Designing a nanobody against an archaeal thioredoxin family protein

The target was a thioredoxin family protein from a Thermoplasmatota archaeon.

Target sequence: MNNTSKDHVSQITDESFRSFIKENNKVIVLCVRHNCPYCNQYLPIVSTIAQEMDDTSFAQINISKNKKTAKNLNIRIVPTLIIFQNGKVKKGIIGMKSKGTTEKEIRLAFANTFW

Starting nanobody, numbered sequentially along the chain: QVQLVETGGGLVQAGGSLRLSCATSGFSIEYSLLGWYRQAPGKERELVASIGAFGSTNYADSVKGRFTISRDNAKNTISLEMNSLKPDDTAVYYCNIKHPVYPGVDNWGQGTQVTVSS

Predicted starting complex, target first:
Amino acid sequence: MNNTSKDHVSQITDESFRSFIKENNKVIVLCVRHNCPYCNQYLPIVSTIAQEMDDTSFAQINISKNKKTAKNLNIRIVPTLIIFQNGKVKKGIIGMKSKGTTEKEIRLAFANTFW
Amino acid sequence: QVQLVETGGGLVQAGGSLRLSCATSGFSIEYSLLGWYRQAPGKERELVASIGAFGSTNYADSVKGRFTISRDNAKNTISLEMNSLKPDDTAVYYCNIKHPVYPGVDNWGQGTQVTVSS
């Protein structure tokens, strides 16, 4: 059974990005492109984490197709994972990381209450 | 190339008001964490106020109720409205943008002096 179901990681666009971030407390956005081997390797890892973090909303966005959001996030490198909480950017994780490292960085970012 | 320029500082009597502005360029502030800091002589730089992409704010206890941070993403500007100023608010005020993704890209302006006379 494939544990990388997309049902736990929403696909969002320039039109839905802002409402997704605003309407959810804890948010993880994975920035990707089409034809990106590291993105293809990382998405299953992120999807597994999404299945394990019930209190967090996970999404992915193709920055080649969604250039307004790419510009507004100042994204230049993929895969990049961005952590939001209560509408505030907490941290970015540039490049593919292990499941353990990714999960640890997410949990640390949510625990940190600095601005 | 990110640039930050603070304006609006000056000399004001205690109880007075000032509005600081920070013009930014070279960077979209849409989803950035934005802040104002201050540094008084002989003290370390301290956070005054921060604002998230959707208006969530955080204030130092010493300025709550007196200062208001705001952002205008269309104009790429950050503002700090300062009311009921006290001599203890005297400091150089700096705006700051924390880049959401790329560590080490914290940018500071040159600062603007605020002096509150008793």
């Amino acid at each position: 059974m494939n544990n990388t179901s997309k049902d736990h990681v929403s696909q969002i666009t320039d039109e839905s990005f802002r409402s997704f971030i605003k309407e959810n407390n804890k948010v993880i956005v994975l920035c990707v492109r089409h034809n990106c081997p590291y993105c293809n390797q990382y998405l299953p890892i992120v999807s597994t984490i999404a299945q394990e973090m019930d209190d967090t909303s996970f999404a992915q966005i193709n920055i080649s197709k969604n250039k307004k959001t790419a510009k507004n996030l100042n994204i230049r490198i993929v895969p990049t994972l961005i952590i939001f909480q209560n509408g505030k950017v907490k941290k970015g994780i540039i490049g593919m990381k292990s499941k353990g490292t990714t999960e640890k960085e997410i949990r640390l970012a949510f625990a940190n209450t600095f601005w | 190339q990110v640039q930050l320029v603070e304006t609006g500082g000056g000399l004001v009597q205690a109880g007075g008001s000032l509005r600081l502005s920070c013009a930014t360029s070279g960077f979209s502030i849409e989803y950035s964490l934005l802040g104002w800091y201050r540094q008084a002589p002989g003290k370390e730089r301290e956070l005054v106020a921060s604002i998230g992409a959707f208006g969530s704010t955080n204030y130092a206890d010493s300025v709550k109720g007196r200062f208001t941070i705001s952002r205008d993403n269309a104009k790429n500007t950050i503002s700090l409205e300062m009311n009921s100023l006290k001599p203890d608010d005297t400091a150089v005020y700096y705006c700051n943008i924390k880049h959401p993704v790329y560590p080490g890209v914290d940018n500071w302006g040159q600062g603007t002096q605020v002096t509150v006379s008793s």

All structures and effects on binding described here were computed predictions, and none was measured.

1. The first candidate carried Y31A/S50A/P100E. In the starting nanobody, the initial reference, Y31 of CDR1 rested on target F17, N72 and L73, while S50 of CDR2 grazed target W115. P100 of CDR3 lay against target V89 and shared a backbone hydrogen bond with G92. The result was a large predicted loss, with no reliable binding pose. Removing an aromatic ring and placing a charge beside a nonpolar residue could each have been costly.

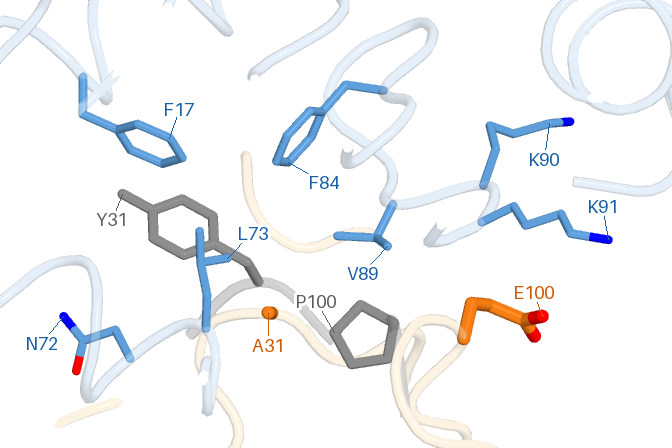
Y31A and P100E near target F17, L73 and V89, with old side chains gray, new ones orange and target residues blue. Here and below, any dashes link polar atoms that lie close in one sampled model; the discussion ignores those that don't recur across predictions.

2. L34Y changed a CDR1 leucine that had no stable contact with the target. This mutation alone brought a large predicted loss and left the pose uncertain. The contacts offered no explanation, but this position usually points into a nanobody's core, where a tyrosine might have disturbed the support for the loop.

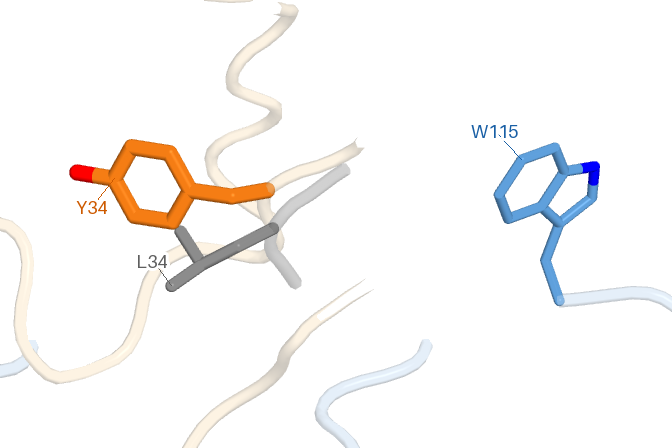
L34Y with target W115.

3. F27N/Y31M/F54W replaced three aromatic residues. Binder F27 touched target N74, Y31 covered the F17/N72/L73 patch, and F54 of CDR2 lay across target R18, I21, K22 and G87. A predicted loss followed, and the complex could not be modelled reliably. Two rings had been removed and another enlarged, so any of the mutations might have spoiled the fit.

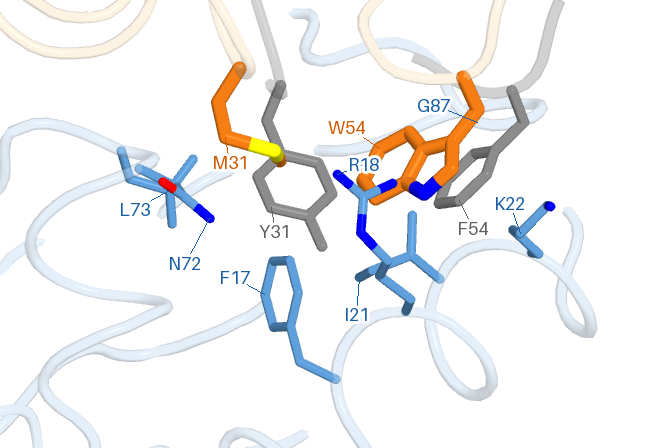
F54W and Y31M near target F17, R18, I21 and L73.

4. Y102R altered a CDR3 tyrosine that leaned on target I94 and hydrogen-bonded to the backbone of R76. Predicted binding was essentially unchanged. The arginine only brushed I94, but binder V101 gained a backbone hydrogen bond with target G92, and P100 shifted from target V89 to L73. This rearrangement may have compensated for the missing ring. The tyrosine was kept.

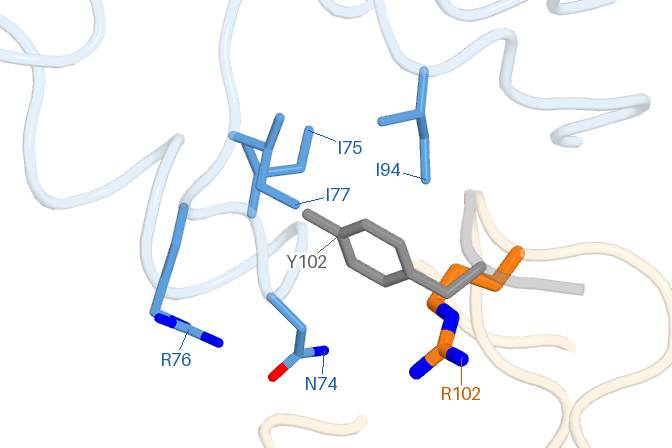
Y102R near target R76 and I94.

5. S56A removed the hydroxyl from a CDR2 serine at the fringe of target K88. The prediction showed neither gain nor loss. Alanine made no steady contact, suggesting that the serine had contributed little, and the reference stayed the same.

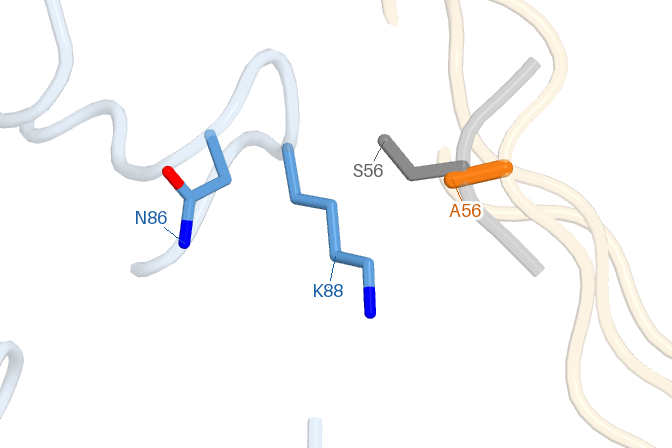
S56A with target N86 and K88.

6. L34F/F54M/Y102W combined a change at L34, which lacked target contacts, with changes to the binder rings lying near target I21 and I94. The candidate suffered a large predicted loss and had no dependable pose. As in candidate 2, a ring at position 34 may have crowded the fold, although the other mutations could also have contributed.

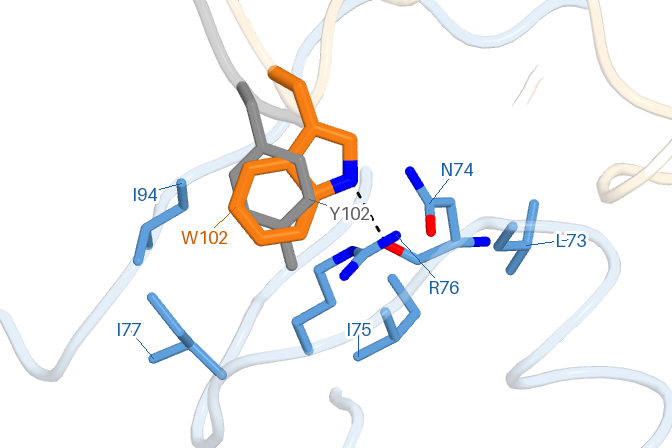
Y102W near target N74, R76 and I94.

7. In F54L/T57D/N96I, only F54 had been a steady contact, resting on target R18, I21, K22 and G87. T57 lay in CDR2 and N96 in CDR3. The predicted loss was large, and the nanobody's placement was unresolved. Leucine may have covered the target less well than a flat ring, but indirect effects from the other sites could not be excluded.

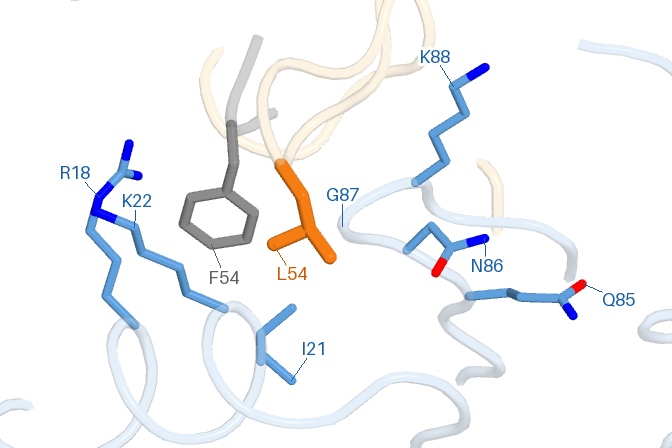
F54L near target R18, I21 and K22, with the variant laid onto the earlier pose.

8. Y31R/L34G/S56T changed the tyrosine on target F17, N72 and L73, the noncontacting leucine, and the serine near target K88. No convincing complex emerged, and the predicted loss was again large. Arginine would have brought a charge to a mostly nonpolar patch, while glycine might have left a cavity in the nanobody.

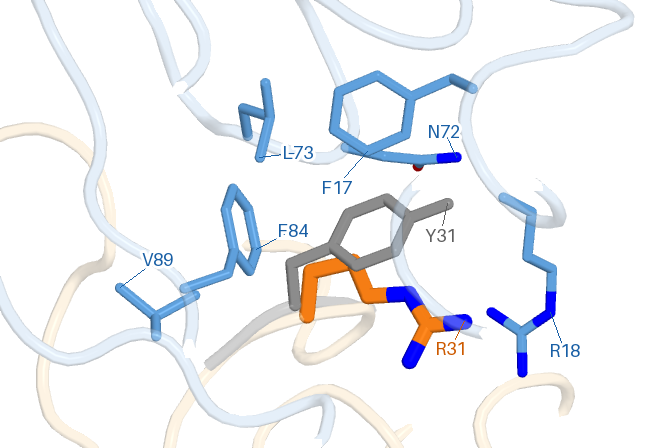
Y31R near target F17, R18 and L73, with the variant superimposed on the earlier pose.

9. S32L enlarged a CDR1 residue with no regular target contact. Its predicted effect was neutral. Leucine found no partner either, and binder F27 lost contact with target N74, suggesting that this contact mattered little. The mutation was not retained.

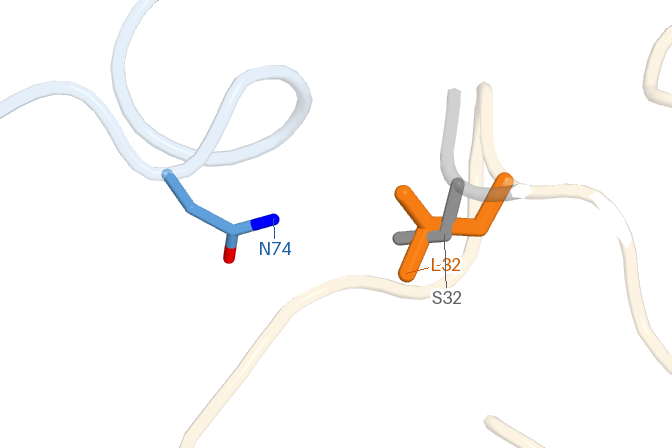
S32L with target N74.

10. G52Y/N58K/V101I changed two CDR2 residues and one in CDR3. G52 had only skimmed target K88, N58 had skimmed K88 and W115, and V101 had sat against I82 and I94. The combination gave a predicted gain and became the reference. Y52 now packed against target K88 and W115, I101 added G92 to the valine's contacts, and K58 lightly touched F114. Filling the space beside the glycine with a ring was a plausible source of the gain, though no mutation was tested separately.

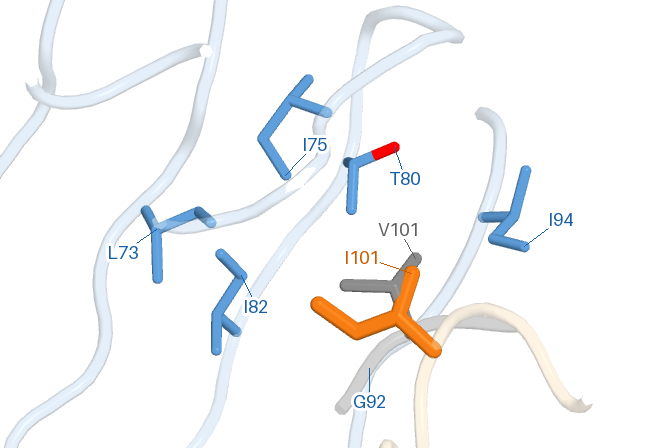
V101I among target I82, G92 and I94.

11. A53G removed a CDR2 methyl group from an alanine in slight contact with target R18 and G87. This produced a predicted loss. Glycine grazed target G87 and K88, and binder E30 gained a hydrogen bond to target N72. These small changes did not explain the result, although added loop flexibility might have been unfavorable in this sequence.

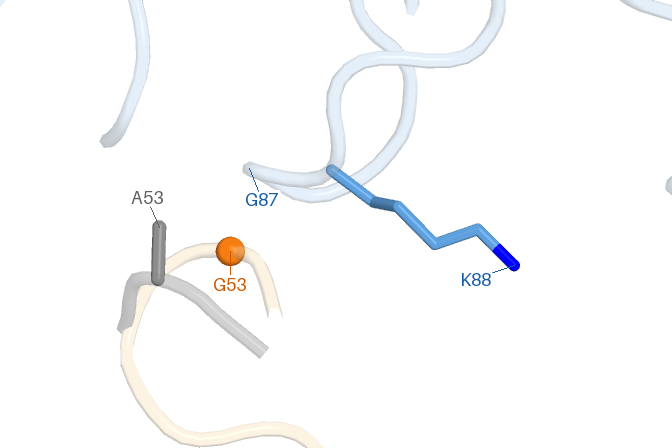
A53G beside target G87 and K88.

12. F27W/Y31I/P100I came next. In the reference, F27 touched target N74, Y31 occupied its usual patch and hydrogen-bonded to R18, and P100 contacted V89, K90 and W115. A large predicted loss resulted, without a trustworthy pose. All the replacements were hydrophobic, which suggested that shape, or the backbone restraint of proline, also mattered.

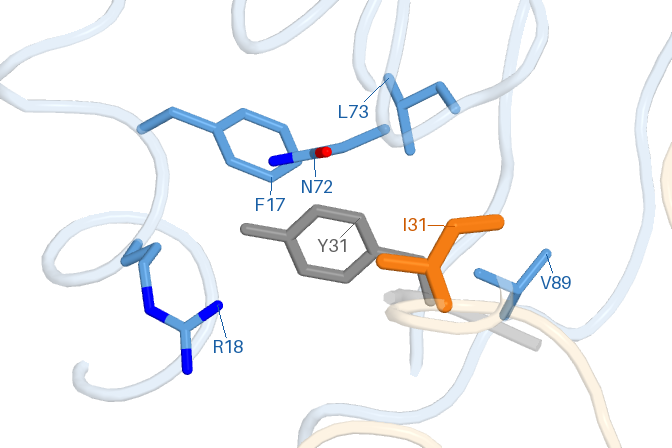
Y31I near target F17, L73 and V89.

13. Y31G/L33R/Y102G replaced the tyrosine over target F17 and L73, a CDR1 leucine on target W115, and the tyrosine along target I75, R76 and I94. The model predicted a large loss and could not settle on a pose. The glycines probably stripped away packing surface, while arginine put a charge at a hydrophobic contact.

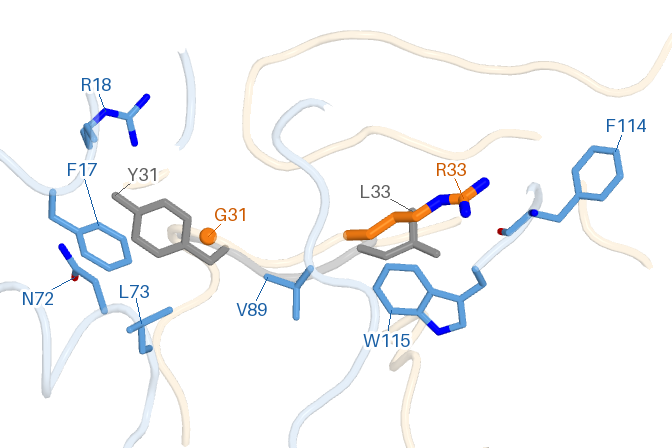
Y31G and L33R near target F17, L73 and W115, with the variant placed on the earlier pose.

14. L33D/P100L/I101V altered the binder residues at target W115, at V89/K90/W115 and at I82/G92/I94, respectively. It too showed a large predicted loss and an uncertain pose. Valine had served at position 101 in the starting design, so the aspartate beside the target tryptophan and the removal of proline were likelier causes.

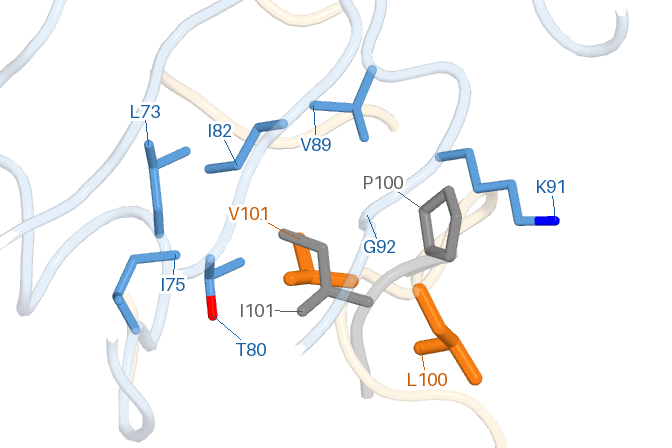
I101V and P100L near target I82, V89 and G92.

15. S28H/P100H/I101N changed a CDR1 serine that hydrogen-bonded to target N72 and, through backbone, to N74. It also changed the CDR3 pair lying along the target strand from V89 to I94. The outcome was a large predicted loss, with no credible pose. The bulkier histidines may have fitted poorly, and asparagine may have been a poor match for the target isoleucines.

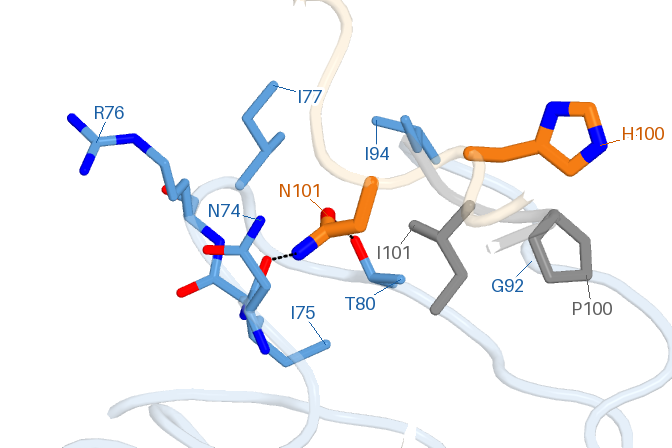
I101N and P100H near target I75, G92 and I94.

16. Y52R exchanged the ring resting on target K88 and W115 for a positively charged side chain. A loss was predicted. Arginine packed on target F114 and W115 but left K88, perhaps through charge repulsion. Binder Y31 gained contacts with target I21 and V89, whereas F54 lost R18 and I21, and S28 lost its hydrogen bond to N72. Tyrosine thus appeared to hold the surrounding loops in a better position.

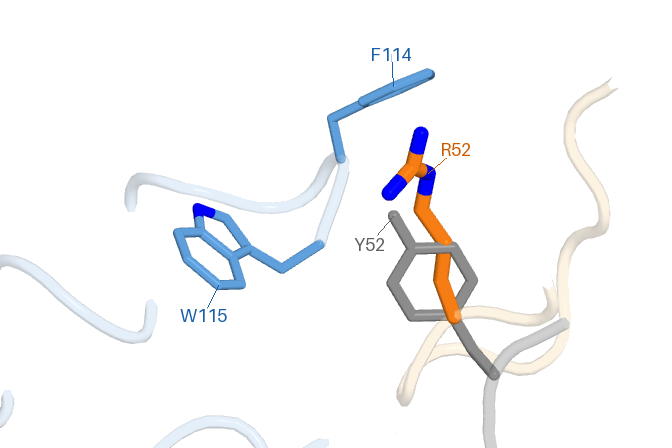
Y52R near target F114 and W115, with the old binder laid onto the new pose.

17. S56E introduced a negative charge where serine had made only slight contact with target K88. It yielded a predicted gain and was carried forward into the reference. E56 formed a salt bridge with K88, and binder Y52 gained a hydrogen bond to the backbone of target W115. Since alanine here had been neutral, the benefit probably came from the charge and reach of glutamate.

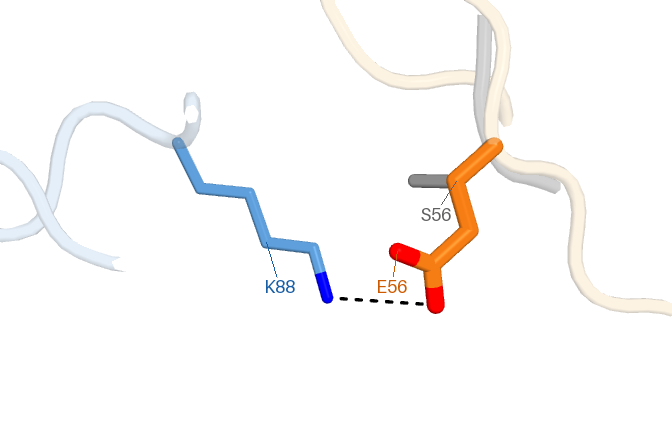
S56E with target K88.

18. Y31F/A53G/I101T changed the tyrosine on target F17, N72 and L73, the alanine near G87, and the isoleucine on I82 and G92. With a large predicted gain, this candidate became the reference. F31 kept the tyrosine's contacts and also reached target I21, F84 and V89, perhaps because a ring without a hydroxyl could settle deeper among nonpolar groups. T101 hydrogen-bonded to the backbone of target G92 and packed on G92 and I94, while G53 remained peripheral. Binder L33 reached target F114, Y52 moved its hydrogen bond to the V89 backbone, and E30 replaced S28 in hydrogen bonding to N72. A53G alone had been unfavorable in candidate 11, so its cost was either outweighed or absent in this setting. The shares of F31 and T101 could not be separated.

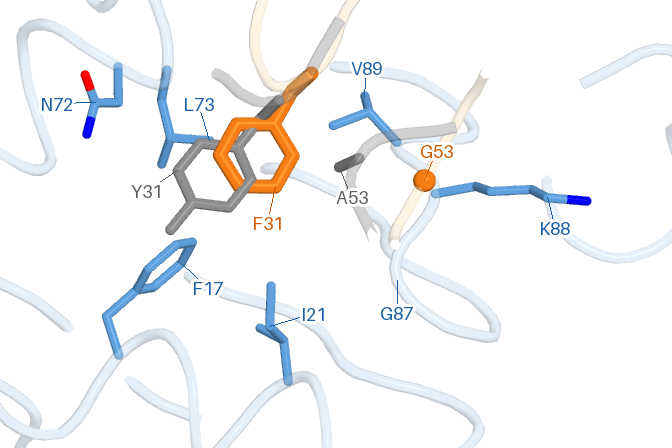
Y31F and A53G near target F17, I21, L73, G87 and V89.

19. S32A/L33I/T101I changed the noncontacting S32, the leucine on target F114 and W115, and the threonine bonded to target G92. A large predicted loss followed. I101 packed on target I82, G92 and I94 but lacked the hydrogen bond, I33 only brushed W115, and A32 made no steady contact. Binder K98 and P100 also lost W115, although K58 gained it and Y102 bonded to the target R76 backbone. Looser packing around W115 and the missing bond to G92 were both plausible causes.

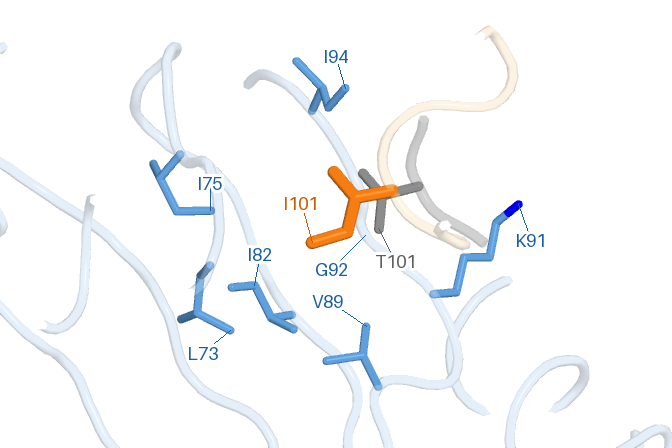
T101I near target I82, G92 and I94.

Candidate 18 was the best design overall, with a confidently modelled interface and a large predicted gain over the start. It carried Y31F/G52Y/A53G/S56E/N58K/V101T.

Final sequence: QVQLVETGGGLVQAGGSLRLSCATSGFSIEFSLLGWYRQAPGKERELVASIYGFGETKYADSVKGRFTISRDNAKNTISLEMNSLKPDDTAVYYCNIKHPTYPGVDNWGQGTQVTVSS

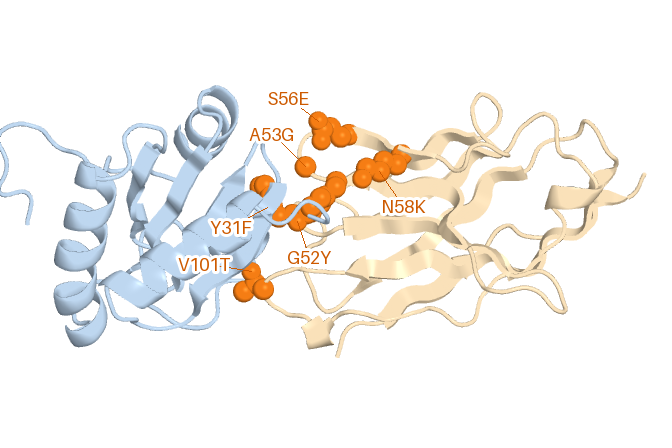
The final complex, with the target pale blue, the nanobody pale orange and side chains that differ from the start shown as orange spheres.

The predictions favored a nonpolar ring at binder position 31, seated among target F17, I21, L73, F84 and V89, with F54 covering nearby I21 and K22. Target W115 was best surrounded by binder L33, Y52, K98 and P100. Target K88 favored a tyrosine at binder position 52 and a glutamate at 56, the latter being the only gain traced to a single mutation. Along the target strand, the best design paired P100 with a threonine at 101 that could both pack and hydrogen-bond to G92. Binder E30 supplied a salt bridge to target R18 at the edge.

The predictions disfavored arginine at binder position 52 and tyrosine at 34, even though the latter site made no steady contact. Nonaromatic residues at 31, charges at 33 and replacements of F54 or P100 appeared only in losing combinations, so the case against each was less direct. Positions 32 and 102 tolerated leucine and arginine, respectively, but offered no predicted benefit for the change.